Designing a minibinder against a bacterial hydrogenase maturation protease

The site on this bacterial hydrogenase maturation protease posed a problem of mixed chemistry. Its largely helical surface set leucines and isoleucines beside charged side chains, most of them acidic. Covering nonpolar surface is generally favorable, whereas taking water away from a charge is costly unless a polar partner replaces it, and a binder here faced both at once.

Target sequence: MKVLVMGLGNLLMNDDAVGVLAVQELKKLYRDTDTLRIIDGGTLGLDLIHYLEWADKLIIVDGVNLNLPAGTVVRIEGEDINVVFESKLSPHQMGLKDILLAAELIDCRPSDIVLFGIQTKNIDMEMNLSEEVKNNLPKLLDHVSKEIESFLR

Starting binder, 63 residues: PSRIKRIIRELIEIIKSGSSPEARRRFFELIEELIEDAKEDDEDLREKVFELAEFLIRAFLSQ

Co-folded model of the target and the binder:
């Protein structure tokens, strides 16, 4: 089974950076192999199609806005992912939703997609995570690591 | 079915390659073929294809 871990976000936008920062931390723990790839997906655009064609499982890591206490970690799968993509992620870059639609129409959409989200507090032009998100980043990483290891054996 | 898949793959590659005059002509020829092929399929596929076509056009023109 081939597992792709993809962090989303904007490093210049406070808590919106959390997905990319999480991937930077995960890369310290895991190396890319024939069965595991860990990428910053926020800048790839349509190049992401090559990664999606390779993967059987997609793990997305991103900040969410679900009106939860800041720093709350959630795991979202199935049809609930589509709802989150429509209104609960940062929607205005070349959208992951549209890239996944392309993948579906060309028969390369990974069959197993899960999102690990963390509730953001601030999305402003600045470099630092809020204390709530920063303090819960280790919890987010632990959940993602357990998901990775459940598919790697 | 397989024709729509092939057209979508080619459109993606054209966007990645750039926007020469020749690429621009080929791109919009393929968009027209894609839309025409989708009109003769079920409504769910047609709606998805139209949504993707709009996205690809915007991606191409933003270069």
């Amino acid at each position: 089974m081939k597992v792709l871990v993809m962090g989303l976000g904007n490093l210049l936008m406070n808590d919106d950076a959390v997905g990319v920062l999480a991937v930077q931390e995960l890369k310290k723990l895991y190396r890319d192999t024939d069965t595991l790839r860990i990428i910053d997906g926020g800048t790839l655009g349509l190049d992401l199609i090559h990664y999606l064609e390779w993967a059987d499982k997609l793990i997305i890591v991103d900040g969410v806005n679900l009106n939860l206490p800041a720093g709350t970690v959630v795991r979202i799968e199935g049809e609930d992912i589509n709802v989150v993509f429509e209104s609960k992620l940062s929607p205005h870059q070349m959208g992951l939703k549209d890239i996944l639609l392309a993948a579906e129409l060309i028969d390369c959409r990974p069959s197993d997609i899960v999102l690990f989200g963390i509730q953001t507090k601030n999305i402003d032009m600045e470099m630092n995570l809020s204390e709530e998100v920063k303090n819960n980043l280790p919890k987010l990483l632990d959940h993602v690591s357990k998901e990775i290891e459940s598919f790697l054996r | 079915p397989s024709r729509i898949k092939r057209i979508i793959r080619e459109l993606i590659e054209i966007i990645k390659s750039g926007s020469s005059p020749e690429a621009r002509r080929r791109f919009f020829e393929l968009i027209e073929e894609l839309i025409e092929d989708a009109k003769e399929d079920d409504e769910d596929l047609r709606e998805k294809v139209f949504e993707l076509a709009e996205f690809l056009i915007r991606a191409f023109l933003s270069q």

All structures and binding effects described here were predicted by computation, and none was measured.

The starting binder met the target with helices 1 and 3. Helix 1 lay against target L46, L105 and I106 and formed salt bridges to target D47 and E53, while helix 3 covered target residues from M94 to L105. Each step edited the current lead, meaning the best design up to that point. Below, target residues are labelled as such, and all others belong to the binder.

1. The first step was K16L+E51Q. K16 in helix 1 had formed a salt bridge with target D47. E51 in helix 3 had touched target L101 and paired with target K97, but lay near the like charge of target D98. Carrying K16L+E51Q, the predicted complex appeared more stable than the starting one, and this design became the current lead. L16 rested against target L46, D47 and H50, Q51 stayed on target L101, and I12 gained contact with target I49. Broader packing and relief of charge repulsion may have outweighed the lost salt bridges, although this step did not separate the two edits.

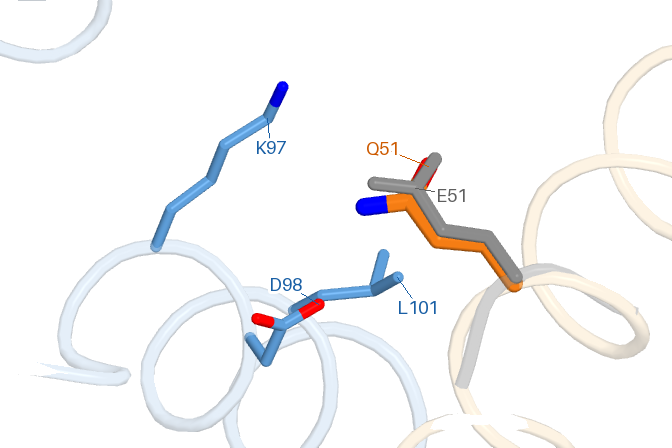
E51Q is shown with the old side chain in gray, the new one in orange, and target K97, D98 and L101 in blue. Throughout, dashed lines are the polar contacts of just the one model drawn; the text counts only contacts that most of the models share.

2. L52F+F55K changed helix 3, where L52 had contacted target A102 and L105, and F55 had lain against target D98 and I99. In this model, the pair appeared to leave the binder far worse at binding the target, and it was dropped. No reliable bound arrangement emerged, so new contacts could not be assigned. Crowding at position 52 and loss of the ring at 55 were both plausible causes.

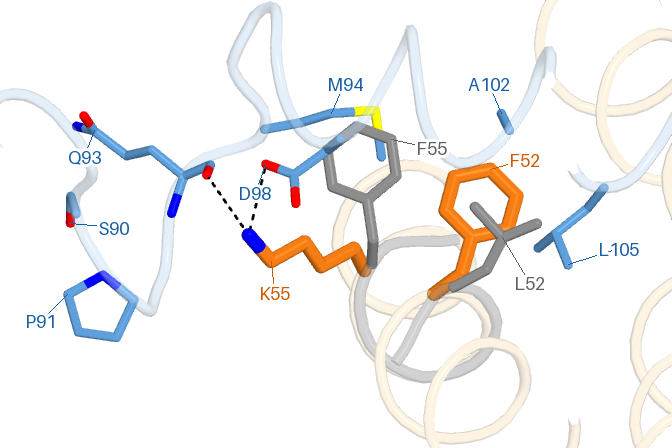
L52F+F55K is shown with nearby target residues, including M94, D98, A102 and L105.

3. E13D+L52Y shortened a helix 1 glutamate that had only grazed target H50, and replaced the leucine on target A102 and L105. In this variant, predicted recognition of the target was far poorer than in the current lead, which was retained. The binder could not be placed with confidence. Tyrosine may have been too bulky for the space beside target A102, though a cost from E13D could not be excluded.

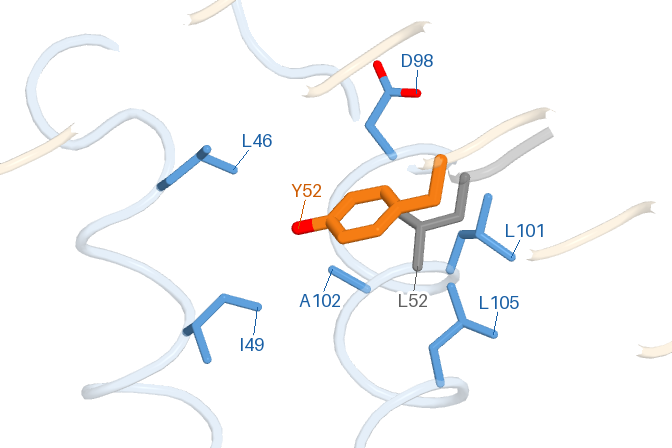
L52Y is shown among target L46, I49, D98, L101, A102 and L105.

4. F55H exchanged the ring that had lain against target D98 and I99. With F55H, the modelled association seemed to deteriorate sharply, and the edit was discarded. There was no dependable structure to inspect, but here the loss belonged to a single edit. Histidine is smaller and more polar than phenylalanine, which suggested that this position needed a broad nonpolar face and that aromatic character alone was insufficient.

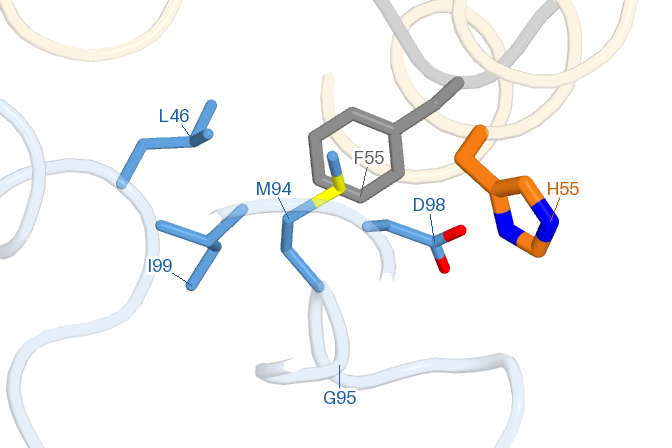
F55H is shown beside target L46, M94, G95, D98 and I99.

5. E13Q+L45Q+L52P altered two marginal contacts, E13 with target H50 and helix 3 residue L45 with target L105, along with the leucine seated on target A102 and L105. Computed for these edits: much weaker binding to the target. The current lead stood, and the variant's position on the target remained unresolved. Proline lacks a backbone amide hydrogen and probably disturbed helix 3, although either glutamine could have added to the loss.

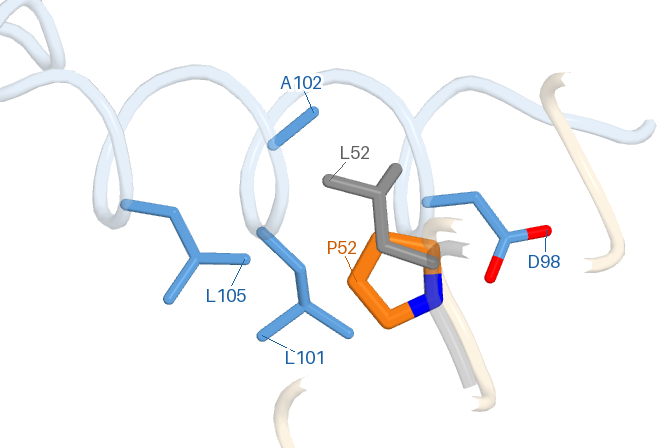
L52P is shown facing target D98, L101, A102 and L105.

6. L52V put a shorter, branched side chain in place of the leucine on target A102 and L105. Predicted binding after L52V: improved, tentatively. The edit joined the current lead. V52 kept those partners and also touched target L101, while K5 gained contact with target D107. The smaller residue may have let helix 3 settle more snugly, a reading consistent with the poor results of the variants that had carried aromatic rings here.

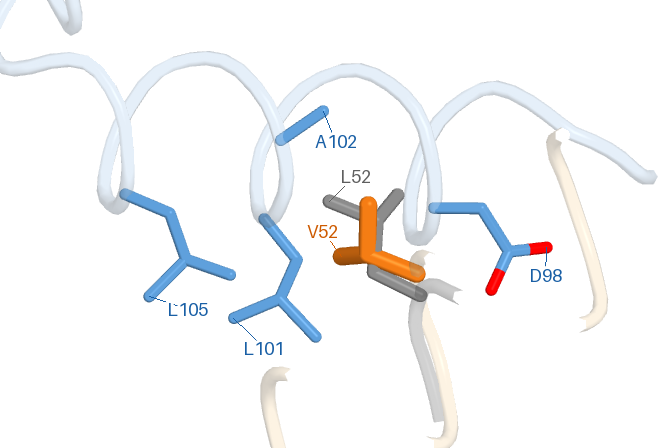
L52V is shown facing target D98, L101, A102 and L105.

7. E13N+L56Y changed the glutamate that had brushed target H50 and a helix 3 leucine that had rested on target L46. Carrying both edits, the modelled complex appeared far less stable than the current lead, and neither was kept. No trustworthy geometry was obtained. Burying a tyrosine hydroxyl against nonpolar surface might have been costly, but so might placing asparagine, a poor helix former, in helix 1.

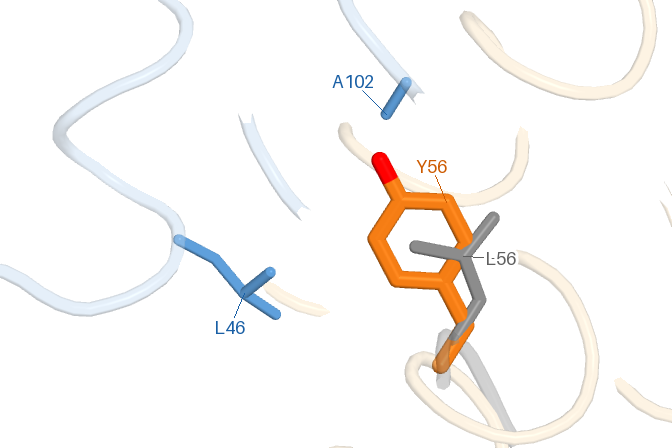
L56Y is shown with target L46 and A102.

8. I12M+L16D+V52F involved both contact helices. I12 had touched target L46 and I49, L16 had covered target L46, D47 and H50, and V52 had met target L101, A102 and L105. In this model, the combination appeared to leave the binder much worse at binding, and it was set aside. The bound structure was too uncertain to read. D16 could have repelled target D47, F52 could have crowded its site, and M12 could have fitted less well than isoleucine, but their shares were unknown.

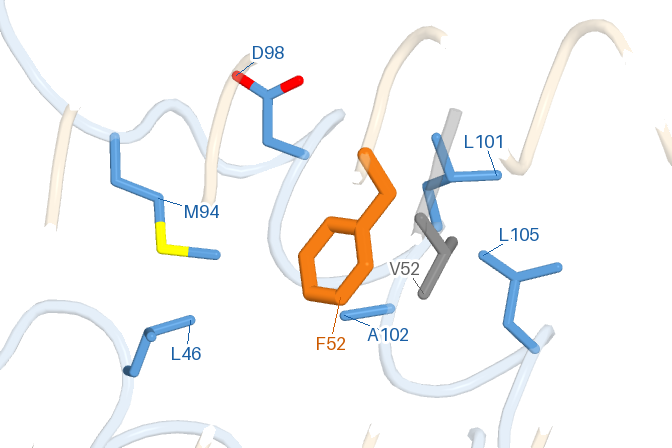
V52F is shown with surrounding target residues, including L101, A102 and L105.

9. F55D put a short acid in place of the ring on target D98 and I99. In the F55D variant, predicted recognition was far poorer than in the current lead, so phenylalanine stayed. D55 touched target M94 and D98, bringing its negative charge close to that of the latter. A hydrogen bond that Q51 made to target D98 in the current lead disappeared, while V49 gained contact with target L105. Repulsion probably compounded the loss of nonpolar surface, since histidine had also fared badly here without being acidic.

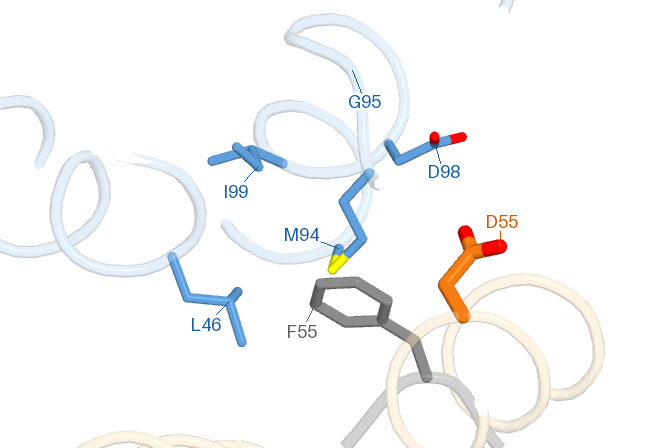
F55D is shown beside target L46, M94, G95, D98 and I99.

10. L56F enlarged the helix 3 residue that had leaned on target L46. With L56F, the predicted association seemed to improve, and the edit was carried forward. F56 reached target A102 as well as target L46, apparently filling nonpolar space between two target helices. The contrast with step 7 suggested that the trouble there had been the hydroxyl or the accompanying E13N, since a ring itself was accommodated.

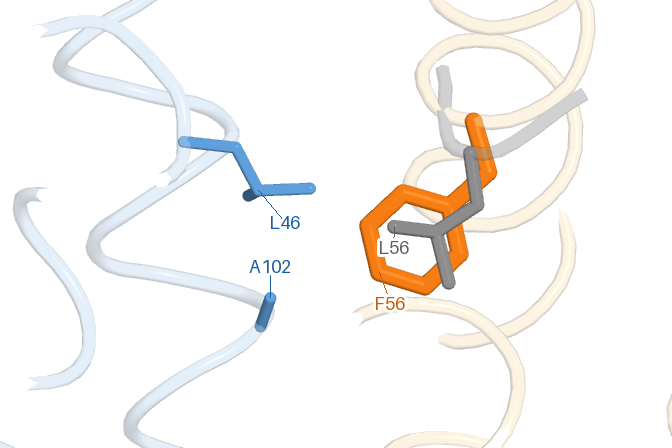
L56F is shown with target L46 and A102.

11. I8N+L16M+L45I replaced three aliphatic residues. I8 in helix 1 had contacted target L105 and I106, L16 had lain over target L46, D47 and H50, and L45 had just reached target L105. Computed for this combination: much weaker binding to the target. The edits were rejected, and no clear binding mode was found. Placing polar asparagine against two hydrophobic target residues was a likely cause, although I8N was not tested alone.

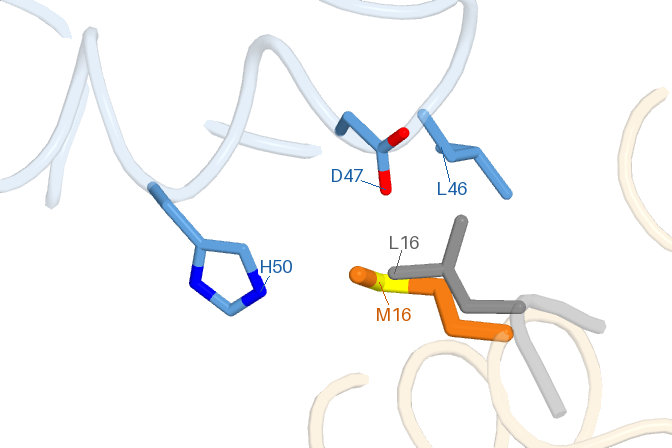
L16M is shown near target L46, D47 and H50.

12. L16K restored the starting lysine where leucine had covered target L46, D47 and H50. Predicted binding after L16K: reduced, tentatively. L16 remained in the current lead. The lysine regained its salt bridge with target D47 and formed a hydrogen bond to target H50, but no longer touched target L46. Nonpolar packing therefore seemed worth more here than polar bonds that had to compete with water. This reversal also supported a contribution from K16L in step 1.

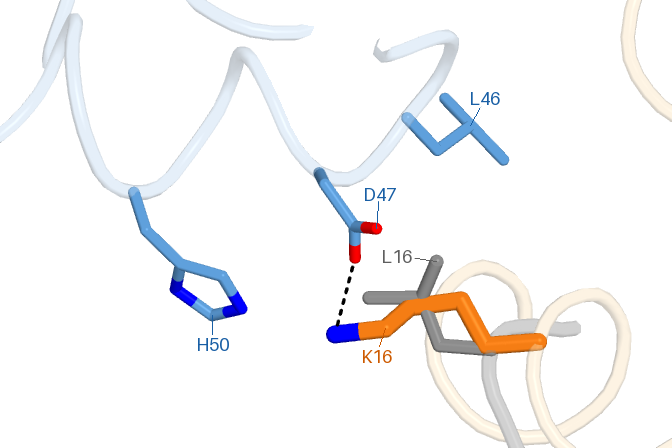
L16K is shown near target L46, D47 and H50.

13. S19P+D41E+A59V changed two loop residues and A59 in helix 3, none of which had made steady contact with the target. Carrying these edits, the computed complex appeared more stable than the current lead, and all three were adopted. The new residues made no persistent target contact either, so the contacts did not explain the gain. An effect on the binder's own shape or rigidity was possible, but no single edit could be credited.

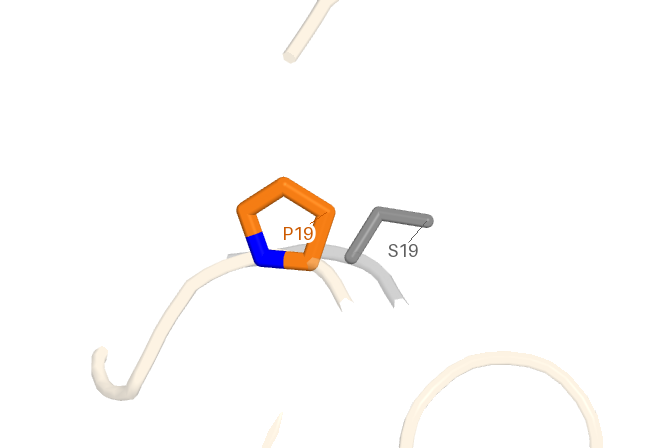
S19P is shown with no target residue close enough to be drawn.

14. P1M replaced the binder's first residue, a loop proline with no regular partner on the target. In this model, P1M appeared to leave the binder no better or worse at binding, and it was not retained. M1 only skimmed target L105. Such a light touch from a chain end, which is often mobile, probably buried too little surface to matter.

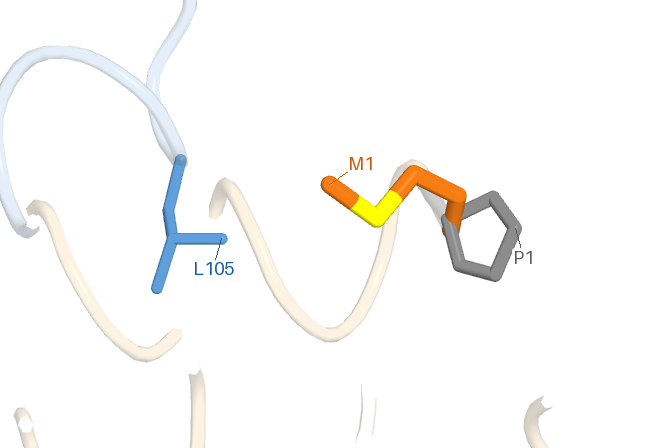
P1M is shown with target L105.

15. D42S removed a negative charge from a loop position that had made no lasting contact with the target. In the D42S variant, predicted recognition was about equal to that of the current lead, which kept D42. Serine did not engage the target either. Although the site was acidic, this charge presumably lay too far from it to have much influence.

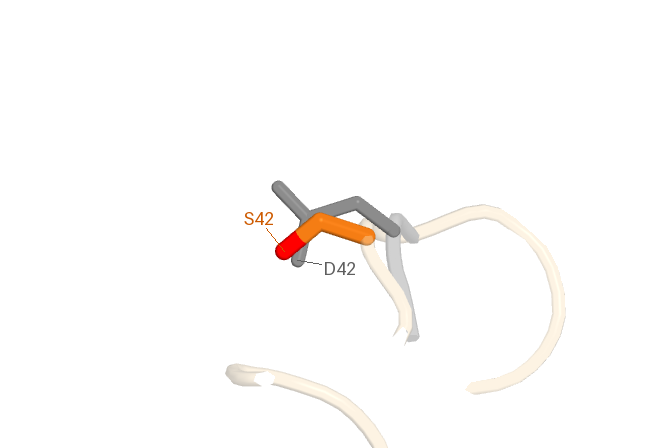
D42S is shown with no target residue near enough to appear.

16. K48I replaced a helix 3 lysine that had lain along target L101 and L105 while forming a salt bridge with target E104. With K48I, the modelled association seemed to deteriorate greatly, and lysine was kept. I48 preserved contact with both target leucines, and V49 gained contact with target L105, but the salt bridge was gone. Its loss was the likeliest cause, because lysine could supply both a hydrocarbon stem for packing and a charged tip for pairing. The contrast with position 16 suggested that the value of a salt bridge depended on its setting.

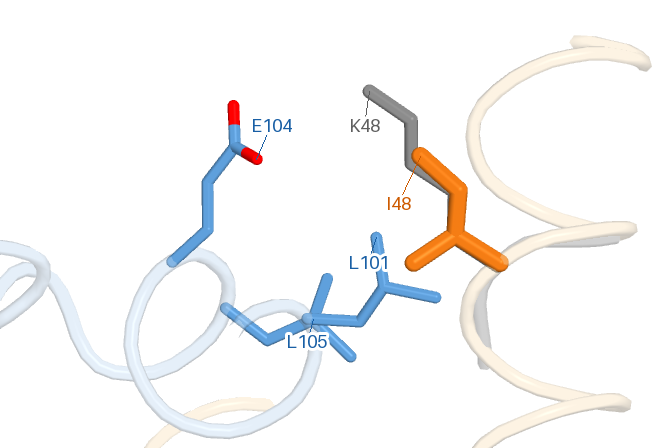
K48I is shown beside target L101, E104 and L105.

17. S17G removed the side chain of a helix 1 serine that had no steady contact with the target. Computed for S17G: essentially unaltered binding. The current lead stayed as it was. Glycine likewise found no target partner, and any flexibility it added to this part of the helix seemed to matter little.

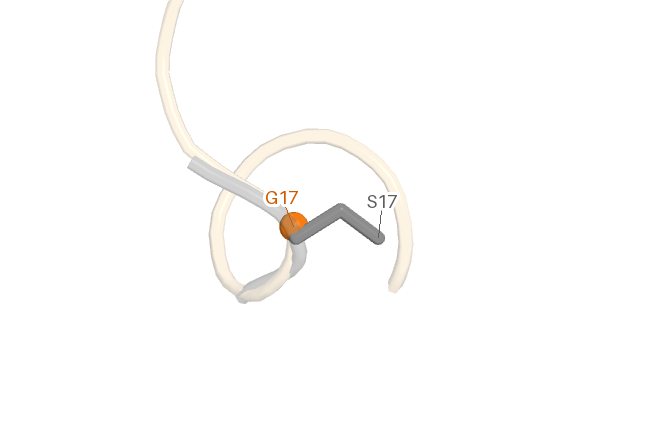
S17G is shown with no target residue within drawing distance.

18. K5Q neutralized a helix 1 lysine that had touched target I106 and formed a salt bridge with target D107. Predicted binding after K5Q: about unchanged, tentatively. The edit was not carried forward. Q5 stayed against target I106 and made hydrogen bonds to target D107 and the backbone of target L105. These neutral bonds may have compensated for the lost charge pair.

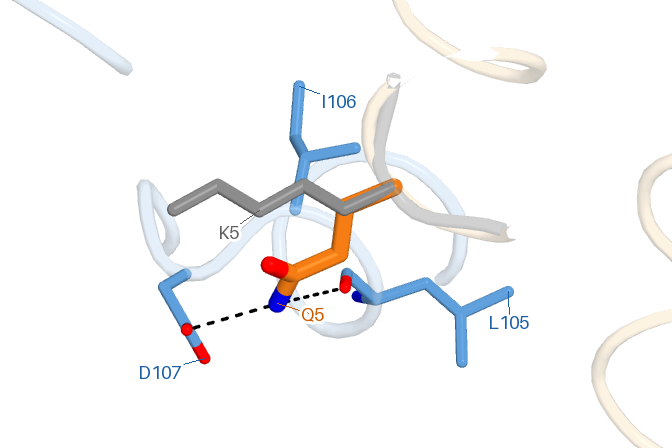
K5Q is shown beside target L105, I106 and D107.

The best design overall was the one reached in step 13, which differed from the start by K16L+S19P+D41E+E51Q+L52V+L56F+A59V. It was predicted to bind far better than the starting binder, and its interface was modelled with confidence.

Final sequence: PSRIKRIIRELIEIILSGPSPEARRRFFELIEELIEDAKEEDEDLREKVFQVAEFFIRVFLSQ

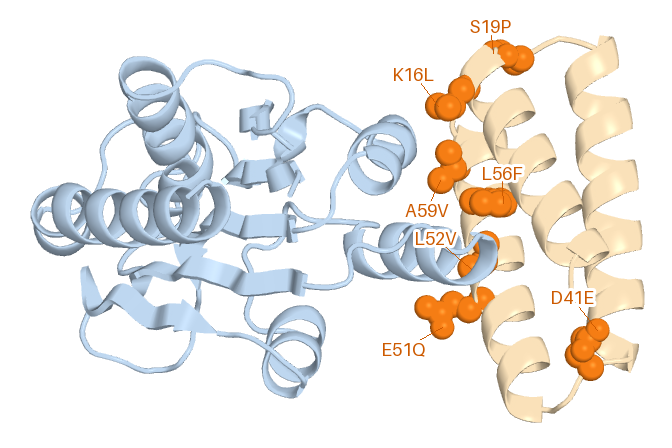
The whole final complex is shown with the target in pale blue, the binder in pale orange, and the side chains that differ from the start as orange spheres.

For this target, the predictions favored a closely fitted nonpolar face with polar partners at its edges. On helix 1, I8 covered target L105 and I106, while I12, I15 and L16 gathered around target L46, with leucine preferred to lysine at 16. On helix 3, they favored a compact valine at 52 against target L101, A102 and L105, a phenylalanine at 55 over target G95, D98 and I99, and another at 56 spanning target L46 and A102.

Among the polar positions, lysine at 48, paired with target E104, had the strongest support. Position 5 accepted either lysine or glutamine beside target D107. R9 paired with target E53 and Q51 formed a hydrogen bond to target D98, although neither was tested alone.

The predictions argued most directly against histidine or aspartate at 55 and against trading K48 for isoleucine. Less certainly, because those edits came in combinations, they disfavored aromatic rings or proline at 52, asparagine at 8, aspartate at 16 and tyrosine at 56.